# Binding a polar helix and loop on SurA

A protein surface made of charged side chains and exposed backbone is already well served by water. A binder has to displace that water, replace the hydrogen bonds it made, and bury what little nonpolar surface is available. The PpiC domain of the chaperone SurA from Methylococcus capsulatus posed this problem, with basic residues on its helices next to an acidic loop.

The target sequence: DREYRLGHILIATPREASPDEVKKARERADRVVKELKAGLDFKDASIRYSDDPQALEGGDLGWRKLSEIPSHIAEVVGGMKDGEVSDPIRSPGGYHIVKMLA

The starting design, a 92-residue minibinder: MSFYEFVKELYNEILPLELEEVKEALKKAKKKAKKVGDDAEAFVARLERHYGYAMAEKDPEKREKRLEHIKLIIKLALKDAKKEYDKEKANQ

Predicted starting complex, target first:
């Protein structure tokens, strides 16, 4: 089975986020994607913006089989090219931004 | 008080602290943030999330790195807030 190496950034929403809080989180996520596409290094973006435990280590999840990736991310990963940065992906915990590292 | 001033004060309070002292500083910041606005409240909530990661970390070296990361998050937010604050002053 193919393995994927992904960079991951979480822009968290509060527990039971209101529609306004979700909208504000999306706006922050969109700005991060814009900065990444403008040249901000993904590891630096993770340290600066990510709310996930892997933030300090640059968001690198290591090698994962598709079955080891959360479904909402897995659905996007299959269509990504190497080096591609995703649009924000919604989950109950917030917005995810992923990069295809390999 | 402005968001910039809030973050500046928080940075100065947290910078010299050990991890065990950060909890009380965040509790005080949370109360103050209610008077500053939604952006301050969201920022404190974000710091509380990272504080939680630090407290869950059992390796002392990794705990210290997480403390330094909390301080870095505040430092970067302060730089961003200062840019916005200076921009607002220039427009007056």
């Amino acid at each position: 089975d193919r393995e994927y190496r992904l960079g991951h950034i979480l822009i968290a929403t509060p527990r039971e986020a209101s529609p306004d809080e979700v909208k504000k989180a999306r706006e922050r996520a969109d700005r991060v994607v814009k900065e990444l596409k403008a040249g901000l290094d993904f590891k630096d973006a993770s340290i600066r913006y990510s709310d996930d435990p892997q933030a300090l280590e640059g968001g690198d999840l290591g090698w994962r089989k598709l079955s080891e990736i959360p479904s909402h991310i897995a659905e996007v990963v299959g269509g990504m090219k190497d080096g591609e940065v995703s649009d924000p992906i919604r989950s109950p915990g917030g917005y995810h931004i992923v990069k295809m590292l390999a | 008080m402005s968001f910039y001033e809030f973050v500046k004060e928080l940075y100065n309070e947290i910078l010299p602290l050990e991890l065990e002292e950060v909890k009380e500083a965040l509790k005080k910041a949370k109360k103050k943030a209610k008077k500053v606005g939604d952006d301050a409240e969201a920022f404190v909530a974000r710091l509380e999330r990272h504080y939680g990661y630090a407290m869950a970390e059992k390796d002392p070296e990794k705990r210290e790195k997480r403390l330094e990361h909390i301080k870095l998050i505040i430092k970067l937010a302060l730089k961003d807030a200062k840019k916005e604050y200076d921009k607002e002053k220039a427009n007056q």

The binder's helices 3 and 4 lay against the target's helical I47, R48 and Y49 and the loop that follows, from S50 to E57. At each step, a script made one or more substitutions in the working design, meaning the best one so far. All structures and effects on binding here were computed predictions, and none was measured.

## Helix 3 and the acidic loop

Step 1 changed H to N at position 50, and the binder's predicted hold on the target loosened sharply. The histidine had hydrogen-bonded to the backbone of target S50 and rested against D51. Asparagine can also form hydrogen bonds, but it is smaller and has no ring, which may be why the variant had no reliable placement on the target.

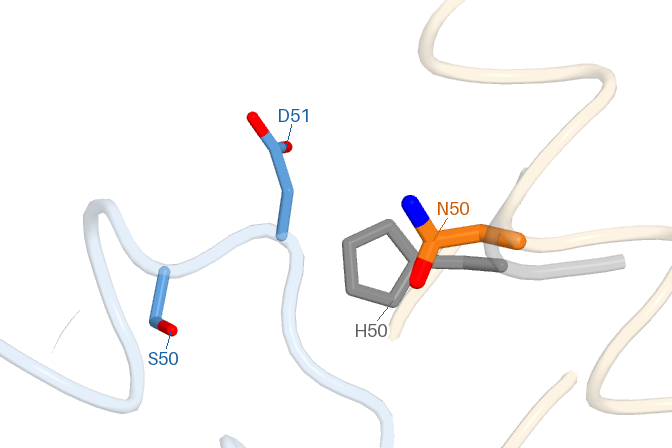
H to N at position 50 near target S50 and D51, with the old side chain gray, the new one orange and the target's residues blue. In every panel, a dashed line is a polar contact in that particular model; the text follows the consensus of the predictions, so the two can differ.

Following step 2, R to Y at position 46, the modelled complex was far less stable. The arginine had hydrogen-bonded to the backbone of target R48 and Y49, lain against Y49 and D51, and formed a salt bridge with D51. With tyrosine, no convincing arrangement emerged. Perhaps a broad, rigid ring could not settle where a flexible chain had.

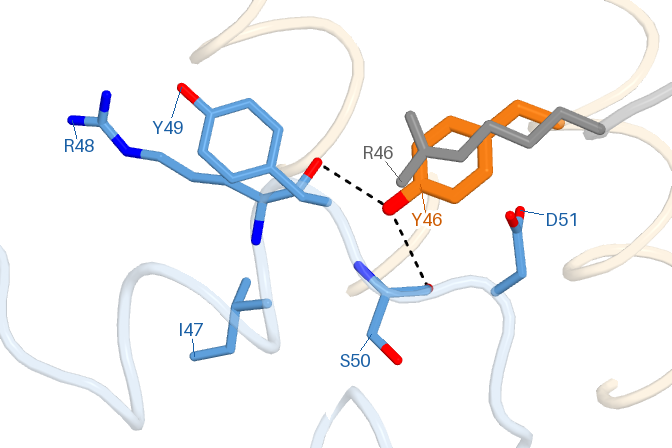
R to Y at position 46, with target residues I47 through D51.

In step 3, swapping Y for W at position 53 left a weaker predicted binder. The tyrosine had hydrogen-bonded to the backbone of target D51 while covering D52 and P53. Tryptophan touched all of these residues but lost the hydrogen bond, suggesting that extra ring surface was a poor trade for a well-placed hydroxyl.

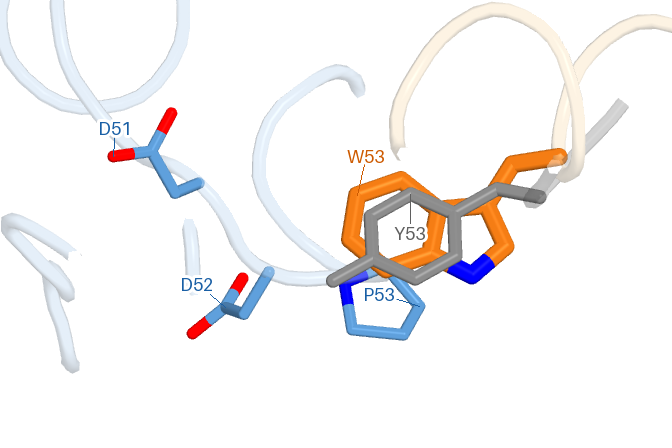
Y to W at position 53, beside target D51, D52 and P53.

Step 4 combined R to E at position 49 with Y to N at position 53, and computationally this binder compared very unfavorably with the working design. The arginine had lain against target A12 and D51, so glutamate risked putting like charges together. Asparagine, meanwhile, lacked the tyrosine's reach and ring. The variant's position was uncertain, and either substitution could have been responsible.

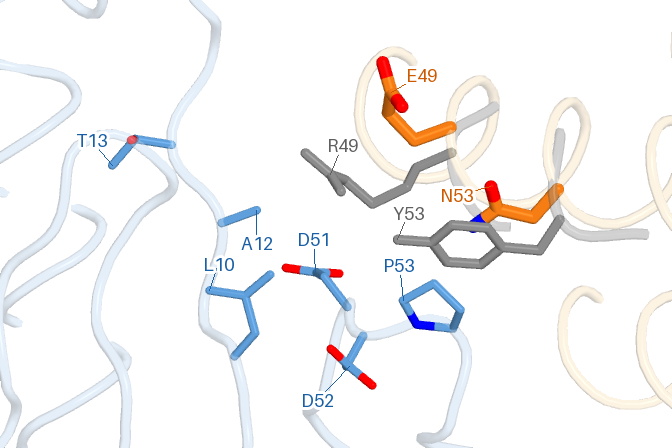
R to E at position 49 and Y to N at position 53, with target residues including A12, D51, D52 and P53.

## Along helices 4 and 3

With H to W at position 69 in step 5, the predicted grip loosened. The histidine, on helix 4, had hydrogen-bonded to the backbone of target I47 and touched L56. Tryptophan reached target L56 and E57 but gave up that bond.

The effects spread to helix 3, where binder A42 met target R28. Binder R46 gained backbone hydrogen bonds to target I47 and S50, while losing its bond to Y49 and its salt bridge with D51. The larger ring may have shifted the way the whole binder sat.

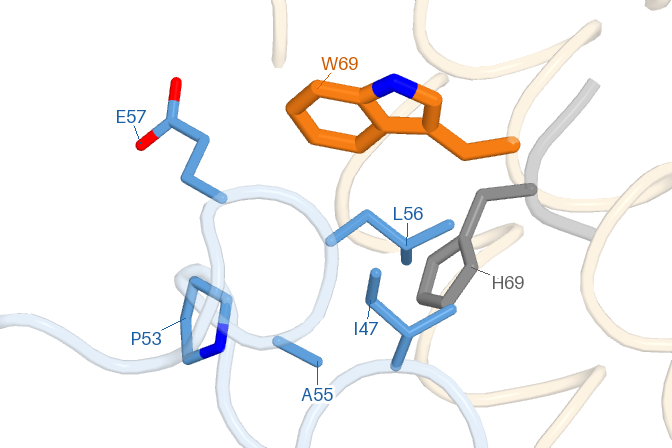
H to W at position 69, with target I47, P53, A55, L56 and E57.

After step 6, which changed R to M at position 46, H to K at position 50 and Y to K at position 53, the complex was predicted to be much less stable. All the replaced residues had hydrogen-bonded to the target's backbone, and the variant found no dependable fit. Lysines might seem suited to an acidic loop, but charge apparently could not make up for the combined changes in shape and hydrogen bonding.

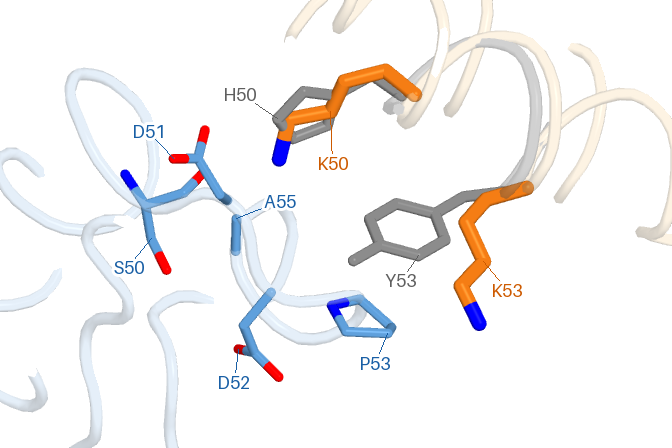
H to K at position 50 and Y to K at position 53, overlaid on the earlier design's pose, with target S50, D51, D52, P53 and A55.

Step 7 swapped L for R at position 76, giving a binder expected to be weaker. The leucine had rested against target R48, whose side chain offers a nonpolar stretch before its charged tip. The new arginine kept that contact but brought its own positive charge close, and repulsion was the likely cost.

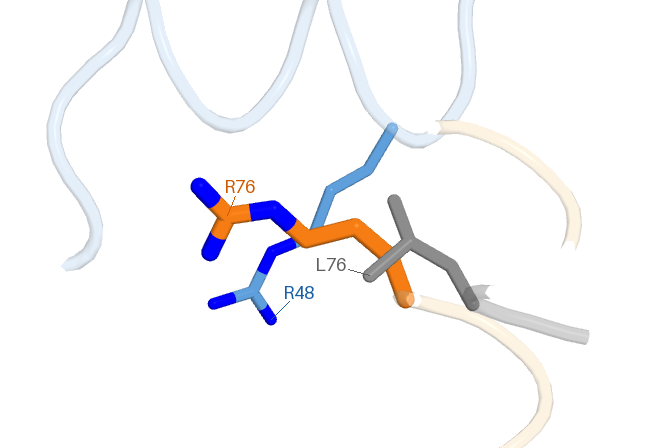
L to R at position 76, next to target R48.

Step 8 paired R to A at position 46 with E to K at position 61, and the computed binding compared favorably with that of the working design. Alanine only grazed target D51, giving up the arginine's salt bridge and hydrogen bonds. Position 61, on helix 4, had no consistent contact before or after. Elsewhere, binder D38 met target K24, binder A42 met target R28, and binder H69 reached target A55.

A smaller residue at position 46 may have let helix 3 settle against the target's basic helix, although the two substitutions could not be credited separately. Both were carried forward.

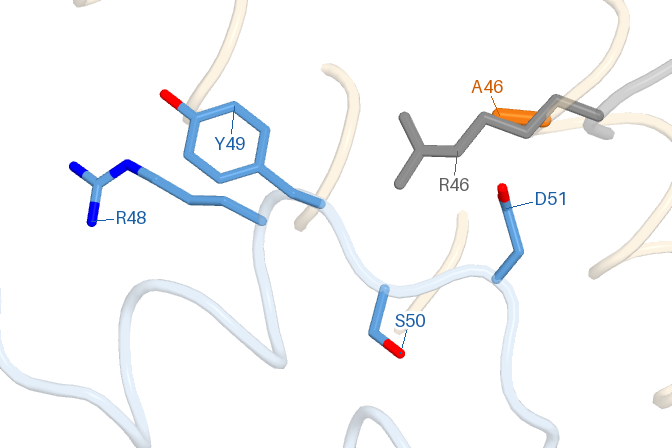
R to A at position 46, with target R48, Y49, S50 and D51.

## Around the target's P53 and I47

Step 9 tried Y to W at position 53 in this new background, and the predicted hold loosened greatly. The tyrosine had still been bonded to the backbone of target D51 and in contact with D51, D52 and P53. This time tryptophan left no trustworthy binding geometry. Possibly, with the arginine at position 46 gone, the binder depended more on its tyrosine.

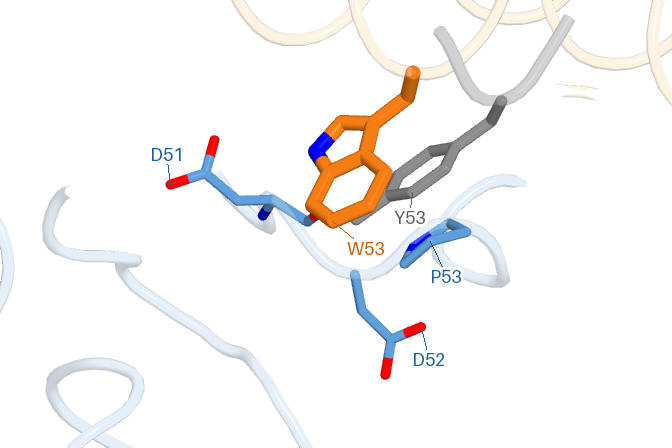
Y to W at position 53, shown against target D51, D52 and P53.

Following Y to I at position 53 and L to D at position 76 in step 10, the modelled complex was far less stable. Isoleucine could not supply the tyrosine's hydrogen bond to target D51. Aspartate offered a complementary charge to target R48 but removed the leucine's nonpolar contact with it. The binder could not be placed with confidence, so whether the aspartate had any merit remained unknown.

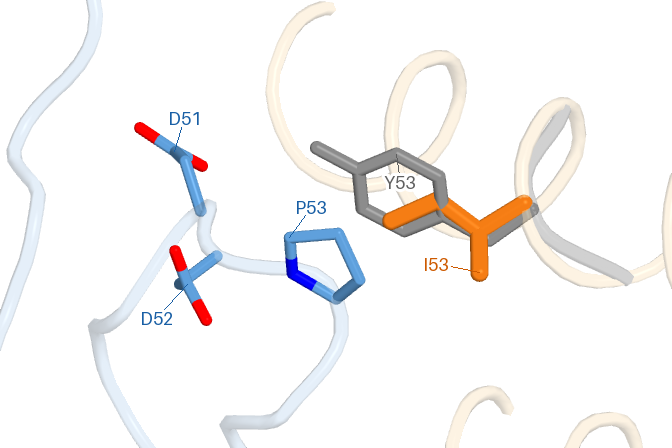
Y to I at position 53, overlaid on the earlier design's pose, with target D51, D52 and P53.

Swapping L for F at position 72 in step 11 left a much weaker predicted binder. The leucine, on helix 4, had packed against target I47, one of the few hydrophobic side chains at this site. Phenylalanine is hydrophobic too, yet it yielded no clear binding mode, which suggested that the space was too tight or the wrong shape for a ring.

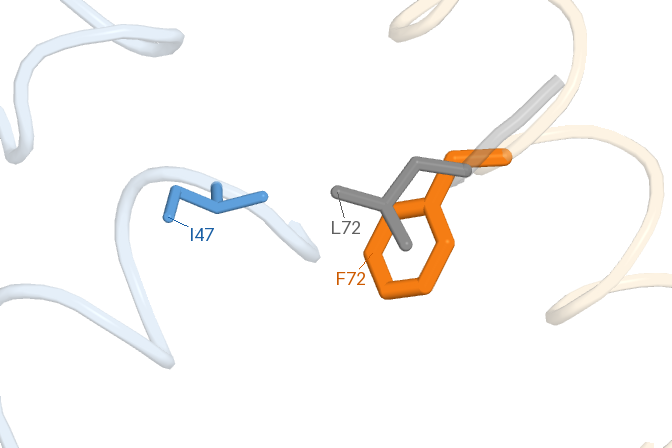
L to F at position 72, beside target I47.

Computationally, the binder carrying E to K at position 68, from step 12, bound better than the working design. Neither residue at this helix 4 position touched the target consistently, so the contacts did not explain the gain. A more positive charge may have suited the acidic loop from a distance. The lysine joined the working design.

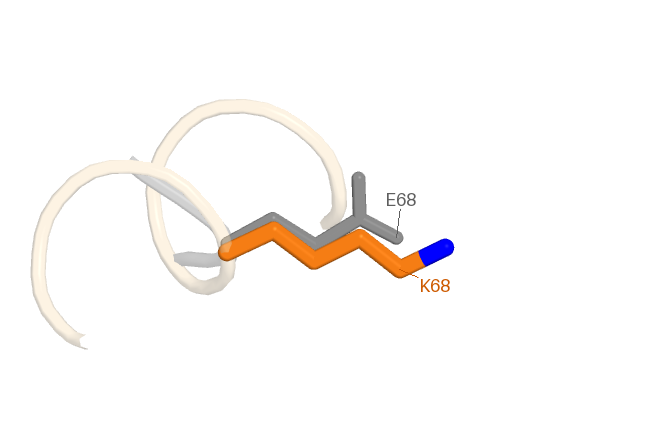
E to K at position 68, with no target residue near enough to be drawn.

With Y to L at position 53 in step 13, the expected hold on the target loosened sharply, and the binder had no well-defined position. Leucine could in principle cover target P53, but it had neither a flat ring nor a group able to bond to the backbone of D51. Hydrophobicity alone did not appear to be enough here.

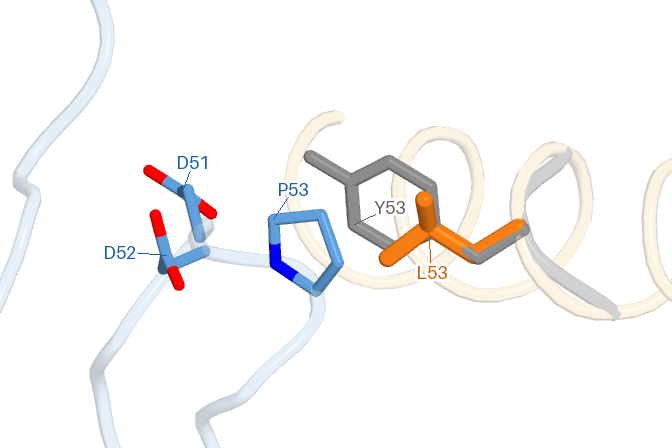
Y to L at position 53, overlaid on the earlier design's pose, with target D51, D52 and P53.

Step 14 changed D to L at position 39, L to F at position 72 and D to N at position 80, after which the complex was predicted to be far less stable. Binder D39 had formed a salt bridge with target R31, and binder D80 another with target R48. Both charges were removed, and no credible complex emerged. Because the phenylalanine facing target I47 had been so damaging alone, this step said little about the value of either bridge.

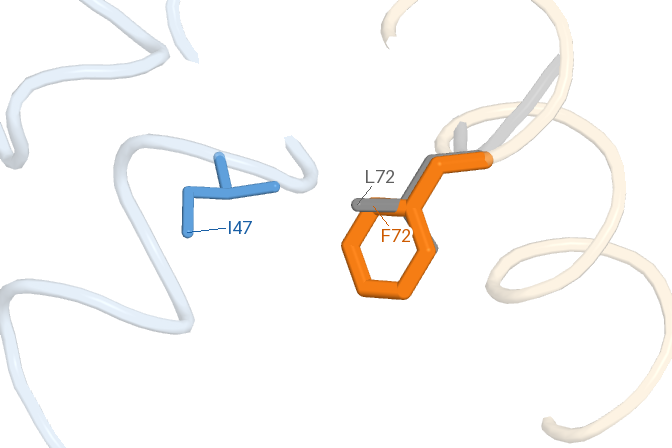
L to F at position 72, overlaid on the earlier design's pose, near target I47.

## Packing and backbone contacts at the loop

In step 15, swapping R for I at position 49 produced a stronger predicted binder. The arginine had touched target A12 and D51, whereas isoleucine touched only D51. Binder K65 also gained a salt bridge with target E57. The arginine had not been making a salt bridge with D51, so a compact side chain may have given the useful packing with less flexibility to restrain. The isoleucine was kept.

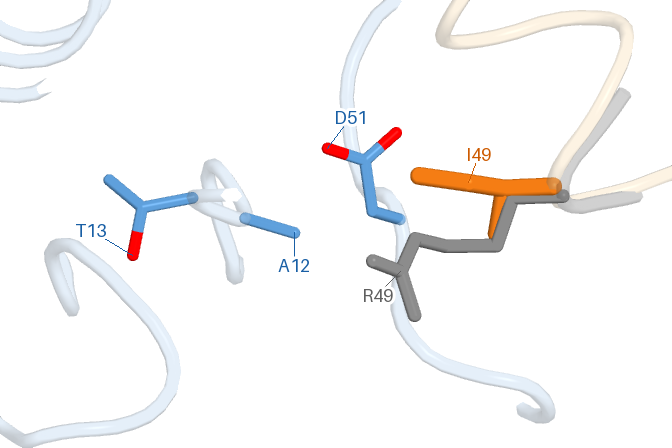
R to I at position 49, with target A12, T13 and D51.

Step 16 changed A to L at position 46, and the computed binding was comparable to the working design's. Where alanine had only brushed target D51, leucine lay against both Y49 and D51. However, binder H50 lost its packing against target D51, so the gain and loss may have cancelled. The working design retained alanine.

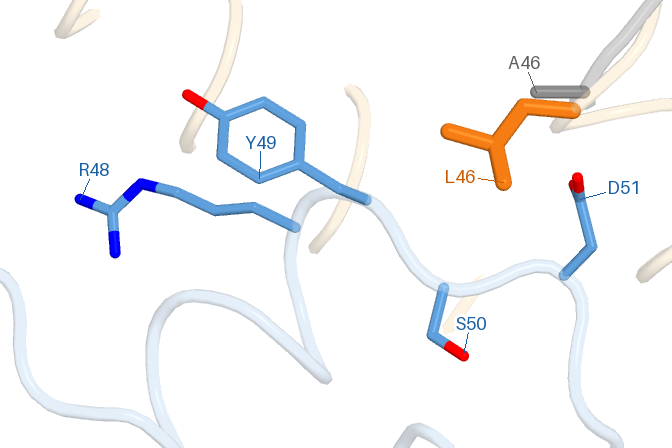
A to L at position 46, with target R48, Y49, S50 and D51.

Step 17 brought together I to L at position 49, Y to F at position 53 and D to E at position 80, and the predicted grip loosened greatly. Each substitution looked conservative, yet the binder had no reliable placement. Leucine altered the branching against target D51, and glutamate lengthened the partner of target R48. Phenylalanine removed the hydroxyl available to the backbone of target D51. Earlier steps made that loss the leading suspect, though it was not tested alone.

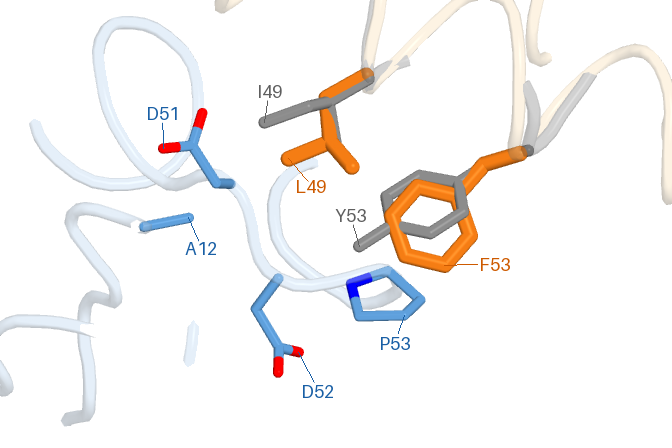
I to L at position 49 and Y to F at position 53, overlaid on the earlier design's pose, with target A12, D51, D52 and P53.

Following R to K at position 66 in step 18, the modelled complex was much less stable. The arginine, on helix 4, had hydrogen-bonded to the backbone of target P53, which lysine scarcely reached. Since the charge was unchanged, arginine's extra length and its broad hydrogen-bonding tip were probably what mattered.

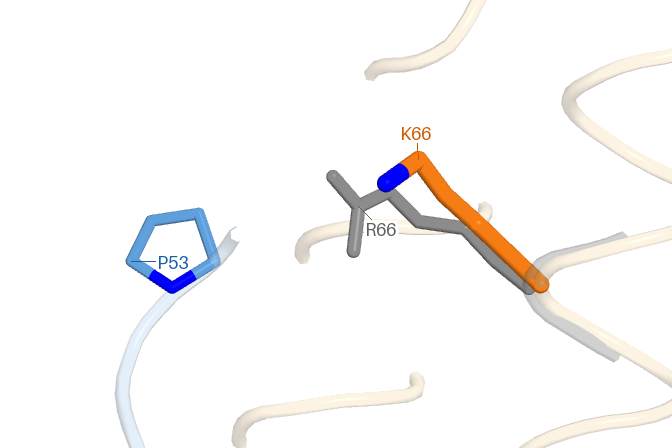
R to K at position 66, beside target P53.

Step 19 swapped A for L at position 46, I for V at position 49 and E for T at position 57, leaving a binder predicted to be stronger. Leucine again lay against target Y49 and D51, and valine preserved the contact with D51. Position 57, in a binder loop, had no lasting contact in either form.

Leucine alone had made little difference, so the gain presumably came from the other substitutions or from the combination. A smaller neighbor may have made room for the leucine, or removing a negative charge may have helped. All three were kept.

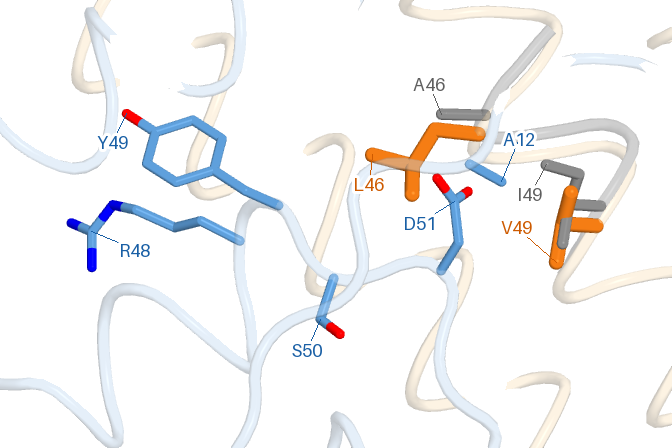
A to L at position 46 and I to V at position 49, with target A12, R48, Y49, S50 and D51.

## What this target wants

The design from step 19 was the best overall, with a confidently modelled interface and far better predicted binding than the start. It differed from the starting design in carrying L46, V49, T57, K61 and K68.

Its sequence: MSFYEFVKELYNEILPLELEEVKEALKKAKKKAKKVGDDAEAFVALLEVHYGYAMATKDPKKREKRLKHIKLIIKLALKDAKKEYDKEKANQ

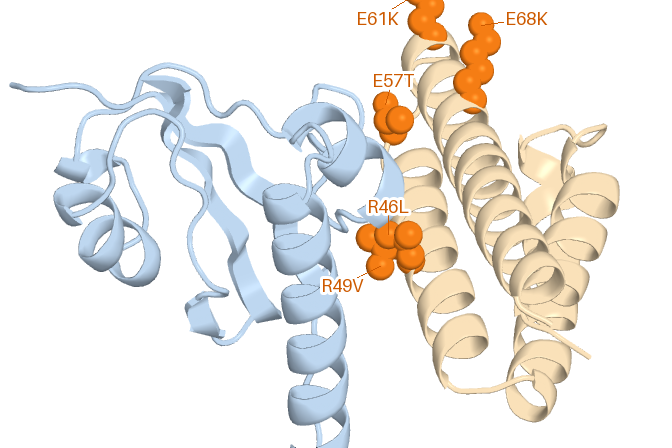
The final complex, with the target pale blue, the binder pale orange and the side chains that differ from the start as orange spheres.

Above all, the predictions favored side chains that hydrogen-bonded to the target's exposed backbone. Binder H50 bonded to target S50, binder Y53 to target D51, binder R66 to target P53, and binder H69 to target I47. Every replacement tried at these positions fared worse, even lysine for arginine, which pointed to a need for precise reach and geometry.

For packing, the predictions favored modest aliphatic residues: alanine or leucine at binder position 46, and isoleucine or valine at 49, both beside target D51. They also favored keeping binder L72 against target I47 and binder L76 against target R48. Aromatic rings at positions 46 and 72 looked worth avoiding, as did a positive charge at 76.

Around this core, the modelled charges were complementary. Binder D38, D39 and D80 paired with target K24, R31 and R48 respectively, and binder K65 paired with target E57, although none of these pairs was tested in isolation. Binder A42 rested against target R28. Away from direct contact, the predictions favored lysine over glutamate at binder position 68, while K61 and T57 appeared only alongside other substitutions in improved designs.